The target is a NIL domain-containing protein from Verrucomicrobiae, possibly one domain of it: MAVKKKTTKKAKKTKPAIKPKSPARAATKERKAARLWLMFPQRLITKPVVWELSKKFPVITNVRQASVTGEIGLVCLELEGLTKDVKKAVSWLERRGVSVEPVEINVIGS

The starting design is a minibinder of 86 residues: SRRARRRRVRRLIRIFQSFLEEIVAQKLPLLRSDESREAVREFLESAKERLKAWEDEDLTEEQVKRRFLRILREEYQLVQALLAAQ

Computed backbone of the complex, before any changes:
């Protein structure tokens, strides 16, 4: 009977947030301005997706351009907010069915 | 069917060519030199040729959409570089 279990030390969880160094702490309060191309499938053209996004996330939205046919929509959207909130908003857009292409991301102060 | 997909892709390509023309037309007045405007016009014509060639590549609609989004990123980067230089 193989009784001897190798009790290996559990891998230490990487805890990036235990005591972050100065650059990591600044990044968690970092504000970001992102410019994105959004492509909307036909089913979403008539839906208020940017309004839904602004209700769900504490980000400033600014529509820069929009081109729409009956089959597809194309919107240039600027998002501004905390880095974590901008990332969550982009992930939500993708889950909502919007194709997202970031074209510029700028760090702006806390 | 494959024939129906090819028709949808061709329609999509024409839509994307039209979108790109609109986008470029809005950018040209922001450029101050003839050289900058010509660079963007050359980009537009090259991109339209690339889009047209996709009709022959047996692509899905999603592949065409992804490729077009990359063209939009290229356009943005080109124009921003030209604006920064003036």
């Amino acid at each position: 009977m193989a009784v001897k279990k190798k009790t290996t030390k559990k891998a230490k969880k990487t805890k990036p947030a235990i005591k972050p160094k100065s650059p990591a702490r600044a990044a968690t309060k970092e504000r970001k301005a992102a410019r994105l191309w959004l492509m909307f499938p036909q089913r979403l053209i008539t839906k208020p997706v940017v309004w839904e996004l602004s209700k769900k996330f504490p980000v400033i939205t600014n529509v820069r351009q929009a081109s729409v046919t009956g089959e597809i929509g194309l919107v240039c959207l600027e998002l501004e907010g905390l880095t974590k909130d901008v990332k969550k908003a982009v992930s939500w857009l993708e889950r909502r069915g919007v194709s997202v292409e970031p074209v510029e991301i700028n760090v702006i102060g806390s | 069917s494959r024939r129906a997909r090819r028709r949808r892709v061709r329609r999509l390509i024409r839509i994307f060519q039209s979108f790109l023309e609109e986008i470029v037309a809005q950018k040209l007045p922001l450029l101050r030199s003839d050289e900058s405007r010509e660079a963007v016009r050359e980009f537009l014509e090259s991109a339209k040729e690339r889009l047209k060639a996709w009709e022959d590549e047996d692509l899905t609609e999603e592949q065409v959409k992804r490729r077009f989004l990359r063209i939009l990123r290229e356009e943005y980067q080109l124009v921003q570089a030209l604006l920064a230089a003036q």

The site spans several strands of the target and a loop carrying T69, E71 and I72. The binder's first helix lies along this loop and the target's Q65 and S67, and also reaches W37, M39 and L74. Its third helix shares those three largely nonpolar residues and continues toward the target's R35 and the strand from S99 to E104.

All structures and outcomes described here are computed, and none comes from an assay. Each mutant is compared with the parent sequence, meaning the best design up to that point. Swapped residues always belong to the binder.

The first mutant, A47→N + E49→A, alters two positions in the second helix, neither in steady contact with the target. It is predicted to bind more tightly and becomes the parent sequence. The new residues also stay clear of the target, so the contacts do not explain the gain.

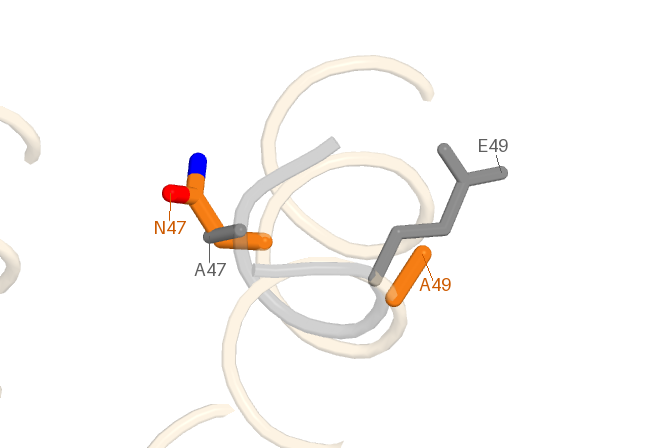
A47→N + E49→A, with no target residue near enough to draw; close-ups show old side chains in gray, new ones in orange and target residues in blue. Throughout, dashed lines are the polar contacts of just the one model drawn; the text counts only contacts that most of the models share.

In E22→T + L72→E, the original glutamate hydrogen-bonds to the target's S67, and the leucine rests against its W37 and L74. Computed binding goes down sharply. T22 makes no steady contact, while E72 keeps W37 and hydrogen-bonds to the target's Q65 but leaves L74. The binder shifts, and its first helix loses packing against the target's E71 and W37. A charge on a nonpolar patch is a likely cause, although the lost bond to S67 may contribute.

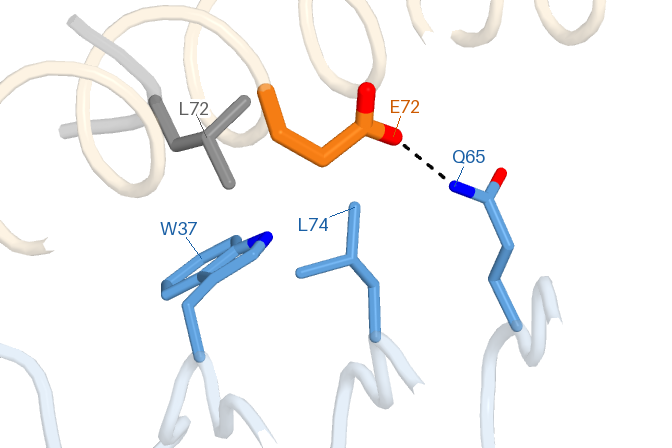
L72→E with the target's W37, Q65 and L74.

F68→Y adds a hydroxyl to a third-helix ring that sits against the target's M39. The mutant scores below the parent sequence. The tyrosine only grazes M39 and L74, and although the binder's R73 gains a hydrogen bond to the backbone of target P102, this does not compensate. The hydroxyl may make the ring a less snug fit.

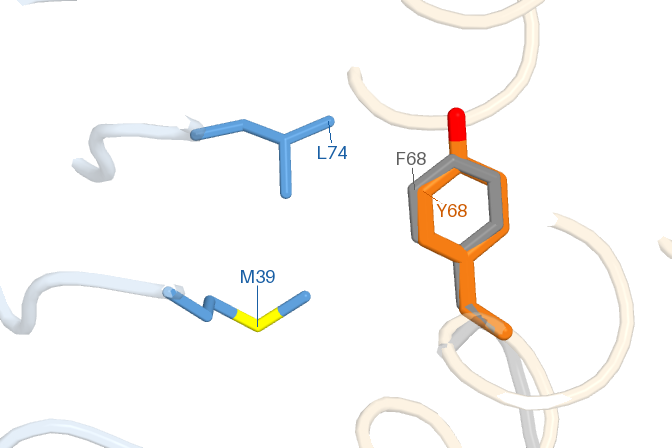
F68→Y beside the target's M39 and L74.

I15→R + E22→Q replaces an isoleucine lying against the target's T69 and E71, along with the glutamate bonded to S67. The pair is predicted to impair binding severely. The binder can no longer be placed with confidence, so no new contacts can be read. Arginine might seem a natural partner for E71, but it may fit poorly where a compact nonpolar group sat. Its effect cannot be separated from that of Q22.

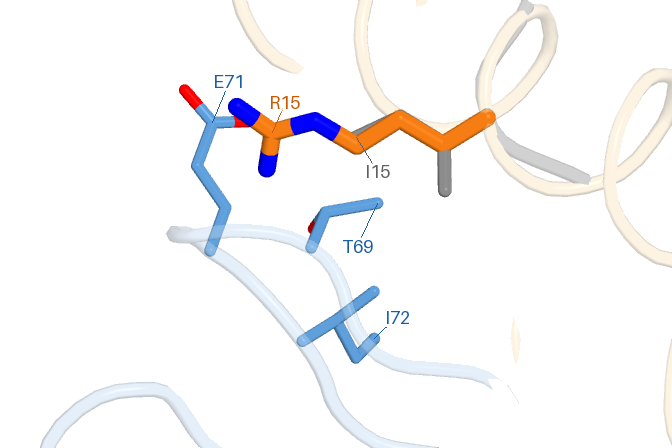
I15→R, laid onto the earlier design's pose, with the target's T69, E71 and I72.

E22→P + R73→F changes the same glutamate and an arginine that lies across the target's E101 and V103, forming a salt bridge with E101. This mutant is predicted to bind more weakly. P22 has no steady partner, and F73 retains only V103. Both polar links are gone, and proline, which lacks a backbone NH, may also distort the first helix.

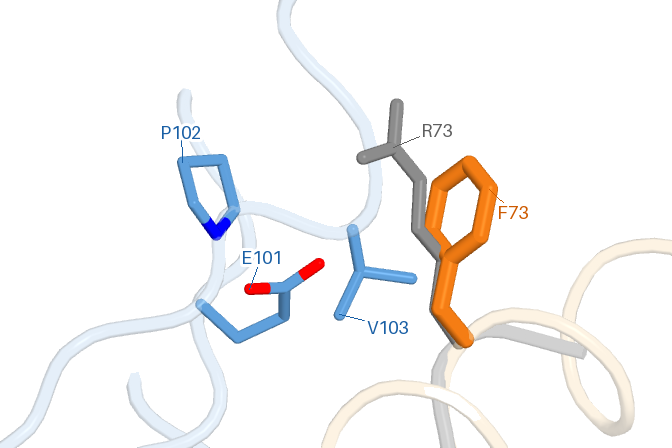
R73→F with the target's E101, P102 and V103.

I15→V shortens by one carbon the side chain that meets the target's T69 and E71. Computed binding goes down. Valine still touches T69 but no longer E71, and the binder's R73 slips off the target's V103. Because this swap comes alone, it suggests that isoleucine's extra reach helps seat the helix against the loop.

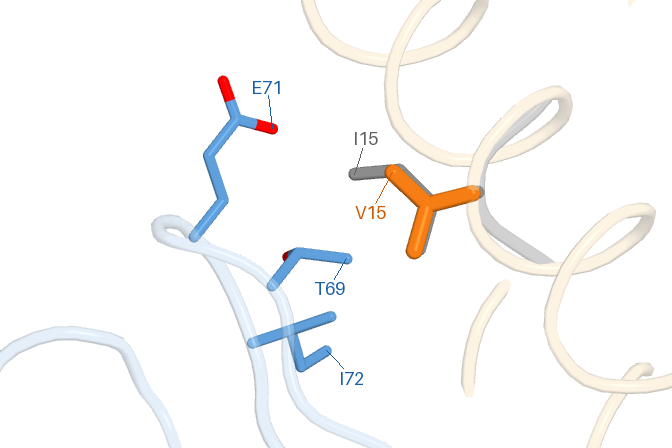
I15→V against the target's T69, E71 and I72.

I15→H + R70→Y combines another swap at that isoleucine with one at an arginine that just brushes the target's E101. The result scores below the parent sequence. H15 keeps T69 and hydrogen-bonds to the target's S67, while Y70 rests on E101. The first helix gains contacts with the target's I72, L74 and W37, but binder R11 stops packing on E71, and F19 leaves the target's T69 and I72. As with valine, a looser hold on E71 may be part of the cost, though Y70 could share the responsibility.

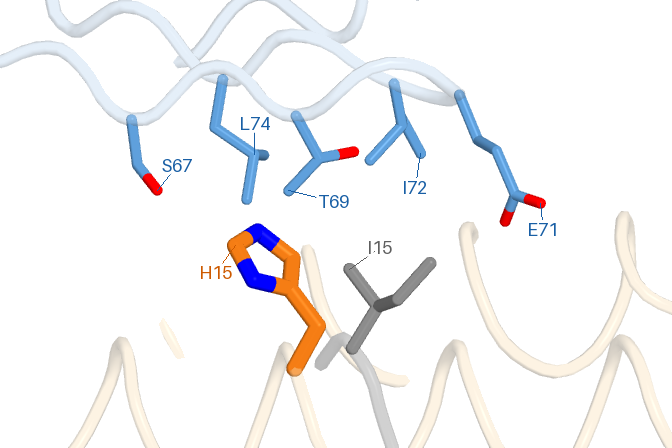
I15→H with the target's S67, T69, E71, I72 and L74.

In K27→Q + L72→M, the lysine makes only glancing contact with the target's Q65, and the leucine lies on W37 and L74. The swaps are predicted to improve binding, and both enter the parent sequence. Q27 packs against Q65 and hydrogen-bonds to it, while M72 keeps both nonpolar partners and adds a backbone hydrogen bond to W37. Nearby, binder I23 gains packing and a backbone hydrogen bond with Q65, and Q26 bonds to the backbone of target A66. An amide can both donate and accept hydrogen bonds, and flexible methionine can mould itself to a tryptophan ring, so either swap could account for the gain.

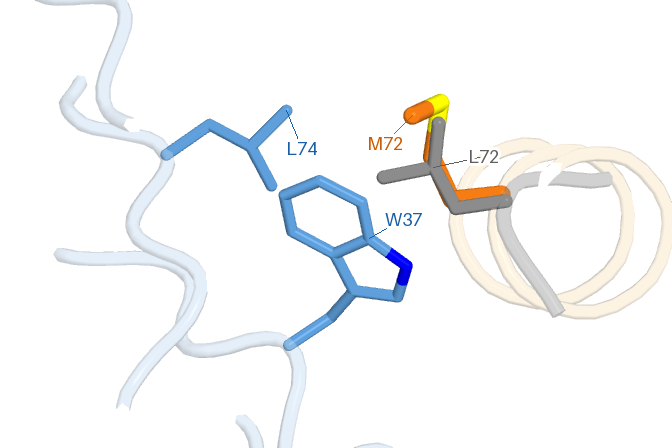
L72→M with the target's W37 and L74.

F68→D + R73→Q replaces the ring now resting on the target's M39 and L74, and the arginine that engages E101, V103 and the backbone of P102. The mutant is predicted to bind much more weakly. D68 scarcely reaches M39, and Q73 keeps only V103. The binder's R70 takes up a salt bridge with E101, but hydrogen bonds from the first helix to the target's Q65 and A66 disappear. A short, charged side chain probably covers the nonpolar patch poorly, and the loss of R73 may add to the damage.

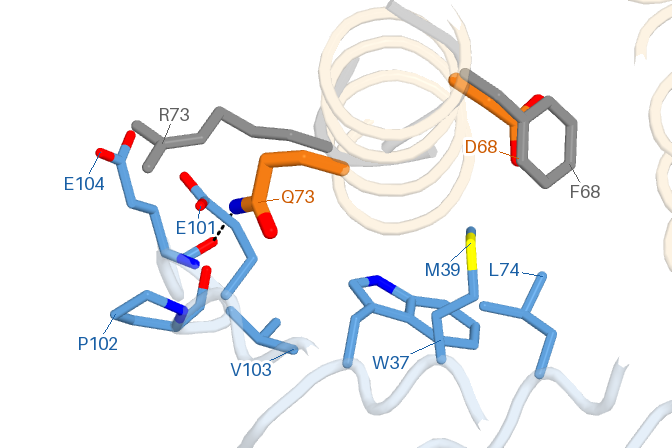
F68→D + R73→Q with the target's W37, M39, L74 and E101 to E104.

K65→Y + M72→V alters a lysine lying against the target's M39 and the methionine on W37 and L74. It scores far below the parent sequence. No reliable placement of the binder emerges. Tyrosine may crowd M39, or valine, which is short and less suited to helices, may fail to fill the space beside W37.

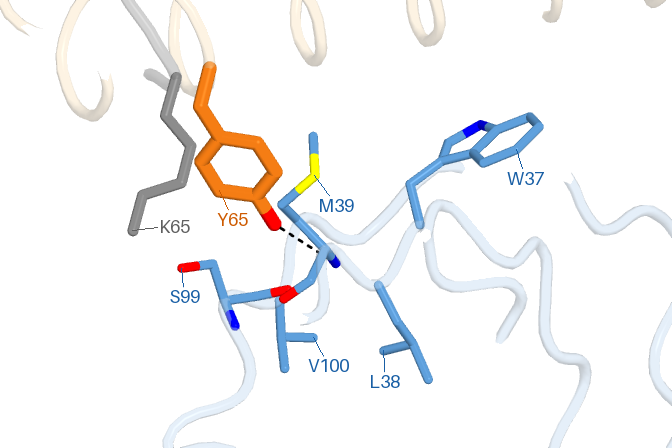
K65→Y with the target's W37, L38, M39, S99 and V100.

F68→W + E75→R changes the ring on the target's M39 and L74, together with a glutamate at the fringe of W37. Computed binding falls steeply. Again the position of the binder is uncertain. Tryptophan may be too large for the space phenylalanine fills, but the charge reversal at position 75 is also a possible cause.

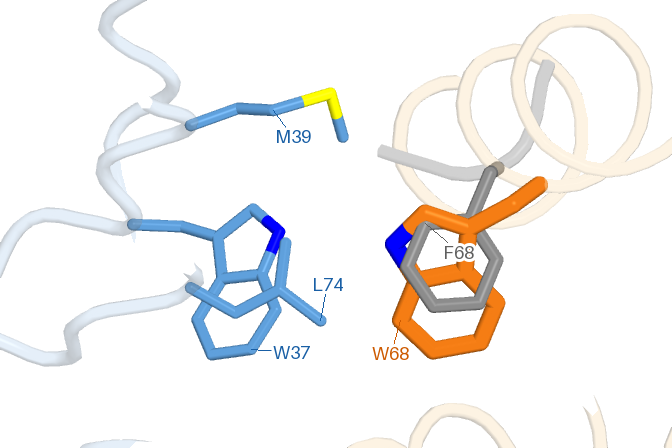
F68→W with the target's W37, M39 and L74.

Q26→E puts a charge on a side chain that hydrogen-bonds to the target's Q65 and the backbone of A66. Predicted binding is essentially unchanged, and the parent sequence stays. E26 merely brushes Q65, binder I23 loses its backbone bond to that residue, and binder K65 gains contact with the target's I72. The lost bonds apparently add little, perhaps because water can replace them at the edge of the site.

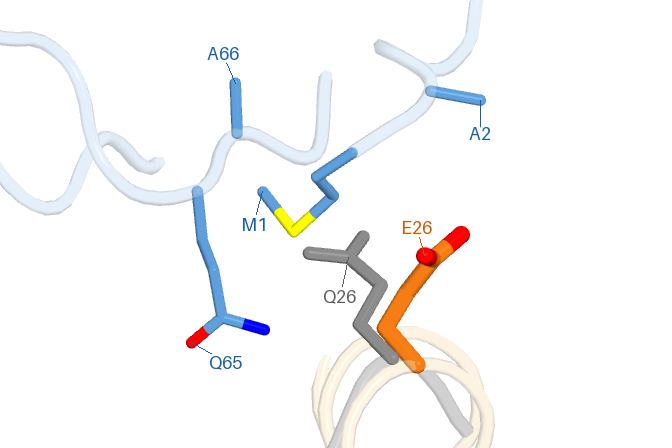
Q26→E with the target's Q65 and A66, as well as M1 and A2.

In I23→M + K65→R, the isoleucine touches the target's W37 and Q65, with a backbone hydrogen bond to the latter, and the lysine touches M39. These conservative swaps are predicted to impair binding. Both new residues keep their packing partners, but position 23 loses its backbone bond. The bonds from binder Q26 to A66 and from Q27 to Q65 also go, as does the contact of F19 with the target's V68. The first helix may sit less well, although neither swap is tested alone.

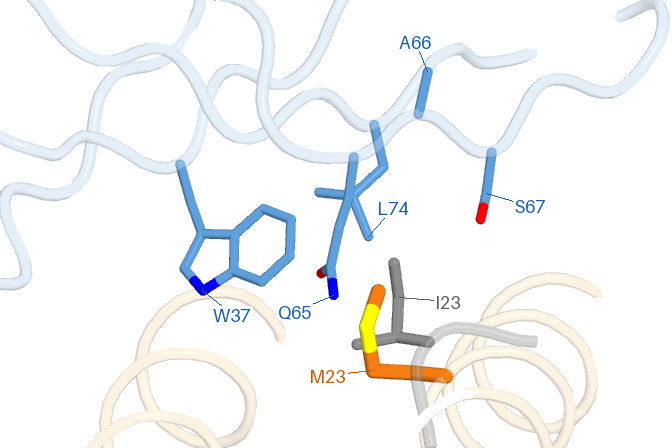
I23→M with the target's W37, Q65, A66, S67 and L74.

L12→F + Q26→E enlarges a leucine that just reaches the target's I72 and again replaces the glutamine bonded to Q65 and A66. The mutant scores about level with the parent sequence and is not kept. F12 finds no steady partner, E26 only skims Q65 and A66, and binder Q27 stops packing on Q65. Both swapped positions appear fairly tolerant.

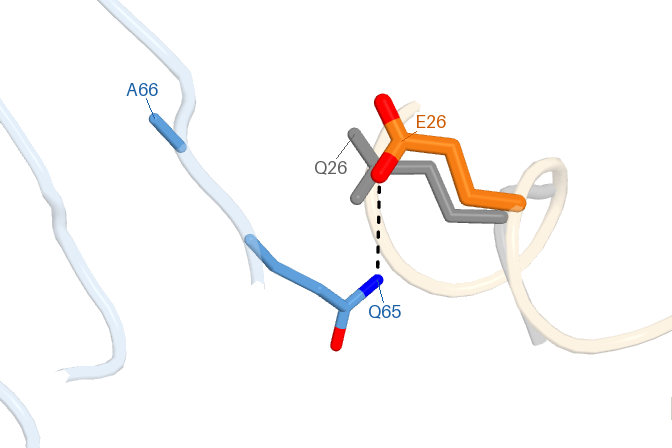
Q26→E, from the double mutant, with the target's Q65 and A66.

F68→Y now returns in the parent sequence carrying Q27 and M72, where the phenylalanine rests on the target's M39 and L74. This time computed binding hardly moves, and phenylalanine is retained. The tyrosine again touches both residues only lightly, and the bonds from binder I23 to target Q65 and from Q26 to A66 are lost. Its cost seems to depend on the surrounding sequence, for reasons the contacts leave unclear.

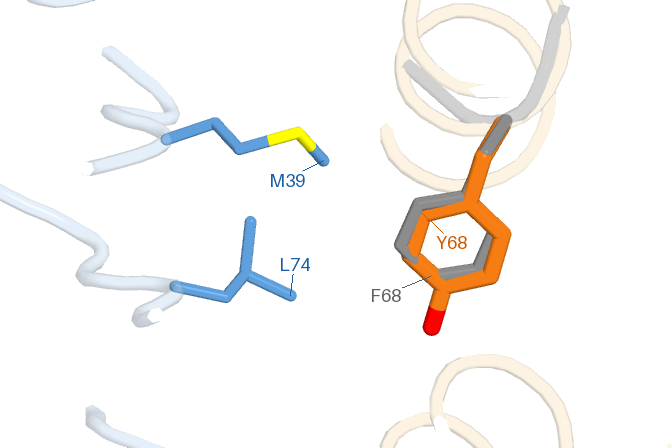
F68→Y in the later parent sequence, with the target's M39 and L74.

Y76→P replaces a tyrosine that hydrogen-bonds to the target's R35 and E104 and packs against both and V103. The mutant is predicted to bind more weakly. Proline makes no steady contact, the binder shifts, and the first helix loosens around the target's Q65 and A66. Losing a ring that supplies both surface and hydrogen bonds is a likely cause, as is proline's disruption of the third helix.

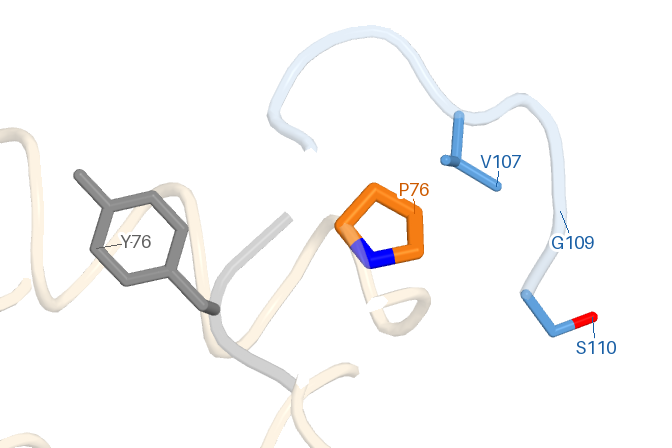
Y76→P, with the old binder laid onto the new pose, near the target's V107, G109 and S110.

L69→Y places an aromatic ring where leucine lies against the target's M39 and E101. Computed binding goes down. The tyrosine keeps both partners, adds W37 and hydrogen-bonds to S99, but other binder residues lose ground: F68 leaves M39, F16 leaves the target's I72, and M72 loses its backbone bond to W37. The larger ring probably gains its contacts by displacing more useful ones.

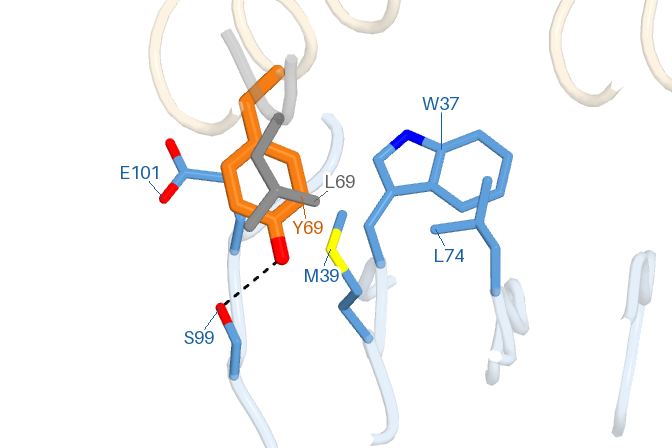
L69→Y with the target's W37, M39, L74, S99 and E101.

F19→Q exchanges a ring that contacts the target's S67, V68, T69, I72 and L74 for a polar side chain. The mutant is predicted to bind more tightly and becomes the parent sequence. Q19 still packs against S67 and L74 and now hydrogen-bonds to the target's backbone at S67 and I72, while binder I23 gains contact with S67. The amide likely satisfies backbone groups along the loop that a phenyl ring can only cover.

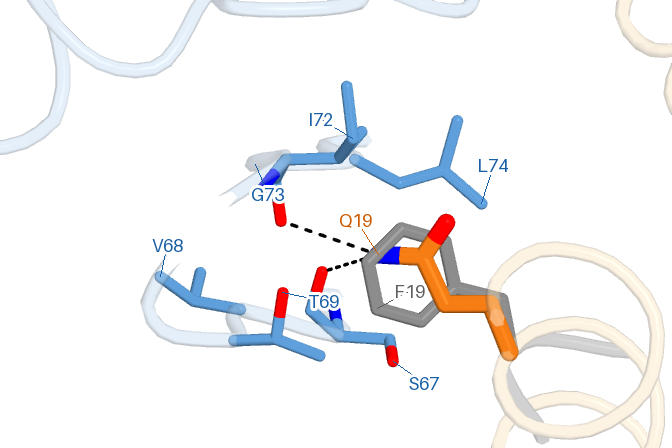
F19→Q with the target's S67, V68, T69, I72, G73 and L74.

Q80→A trims a glutamine in slight contact with the target's R35 and E104. Predicted binding stays about the same, and the swap is not carried forward. Alanine has no steady contact with the target, suggesting that this position lies beyond the useful interface.

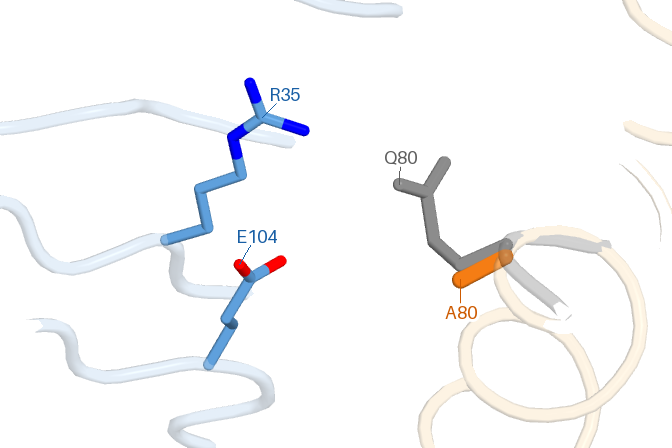
Q80→A near the target's R35 and E104.

The best design overall carries F19→Q + K27→Q + A47→N + E49→A + L72→M. It scores far above the starting design, and its interface is predicted with confidence.

Its sequence is: SRRARRRRVRRLIRIFQSQLEEIVAQQLPLLRSDESREAVREFLESNKARLKAWEDEDLTEEQVKRRFLRIMREEYQLVQALLAAQ

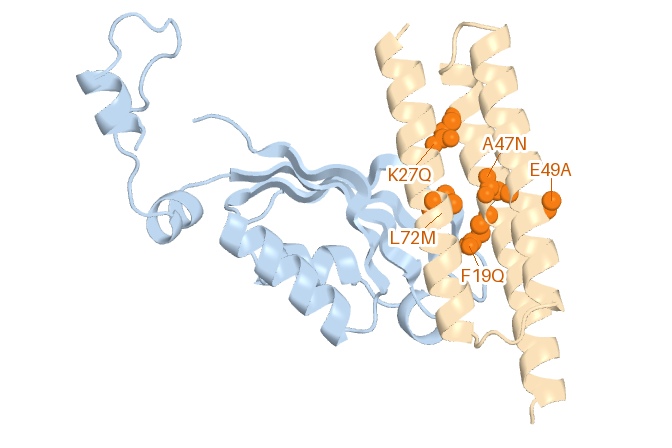
The whole final complex, with the target in pale blue, the binder in pale orange and side chains that differ from the start as orange spheres.

Against this target, the predictions favor closely fitted nonpolar side chains over W37, M39 and L74. The binder's third helix supplies these through F68, L69 and methionine at position 72, supported by F16 and I23 from the first helix. More bulk brings no benefit: tyrosine is unfavorable at position 69 and at best neutral at 68. Mutants with a charge at 68 or 72, tryptophan at 68 or valine at 72 all score far lower, though each includes a second swap.

Along the target's stretch from Q65 to I72, the predictions favor isoleucine at binder position 15 to reach the loop, and glutamine at 19 to bond with the target's backbone. The latter is the one improvement traced to a single swap. Glutamine at 27, facing the target's Q65, is supported only in combination with M72. At the other side of the site, binder Y76 is best kept against the target's R35, V103 and E104. The evidence for keeping binder E22, K65 and R73 is less direct, since every mutant lacking one scores lower but also carries another change. Positions 12, 26 and 80 tolerate the swaps tried. The predictions argue against proline in the contacting helices, and against gaining a new contact at the expense of the packing around it.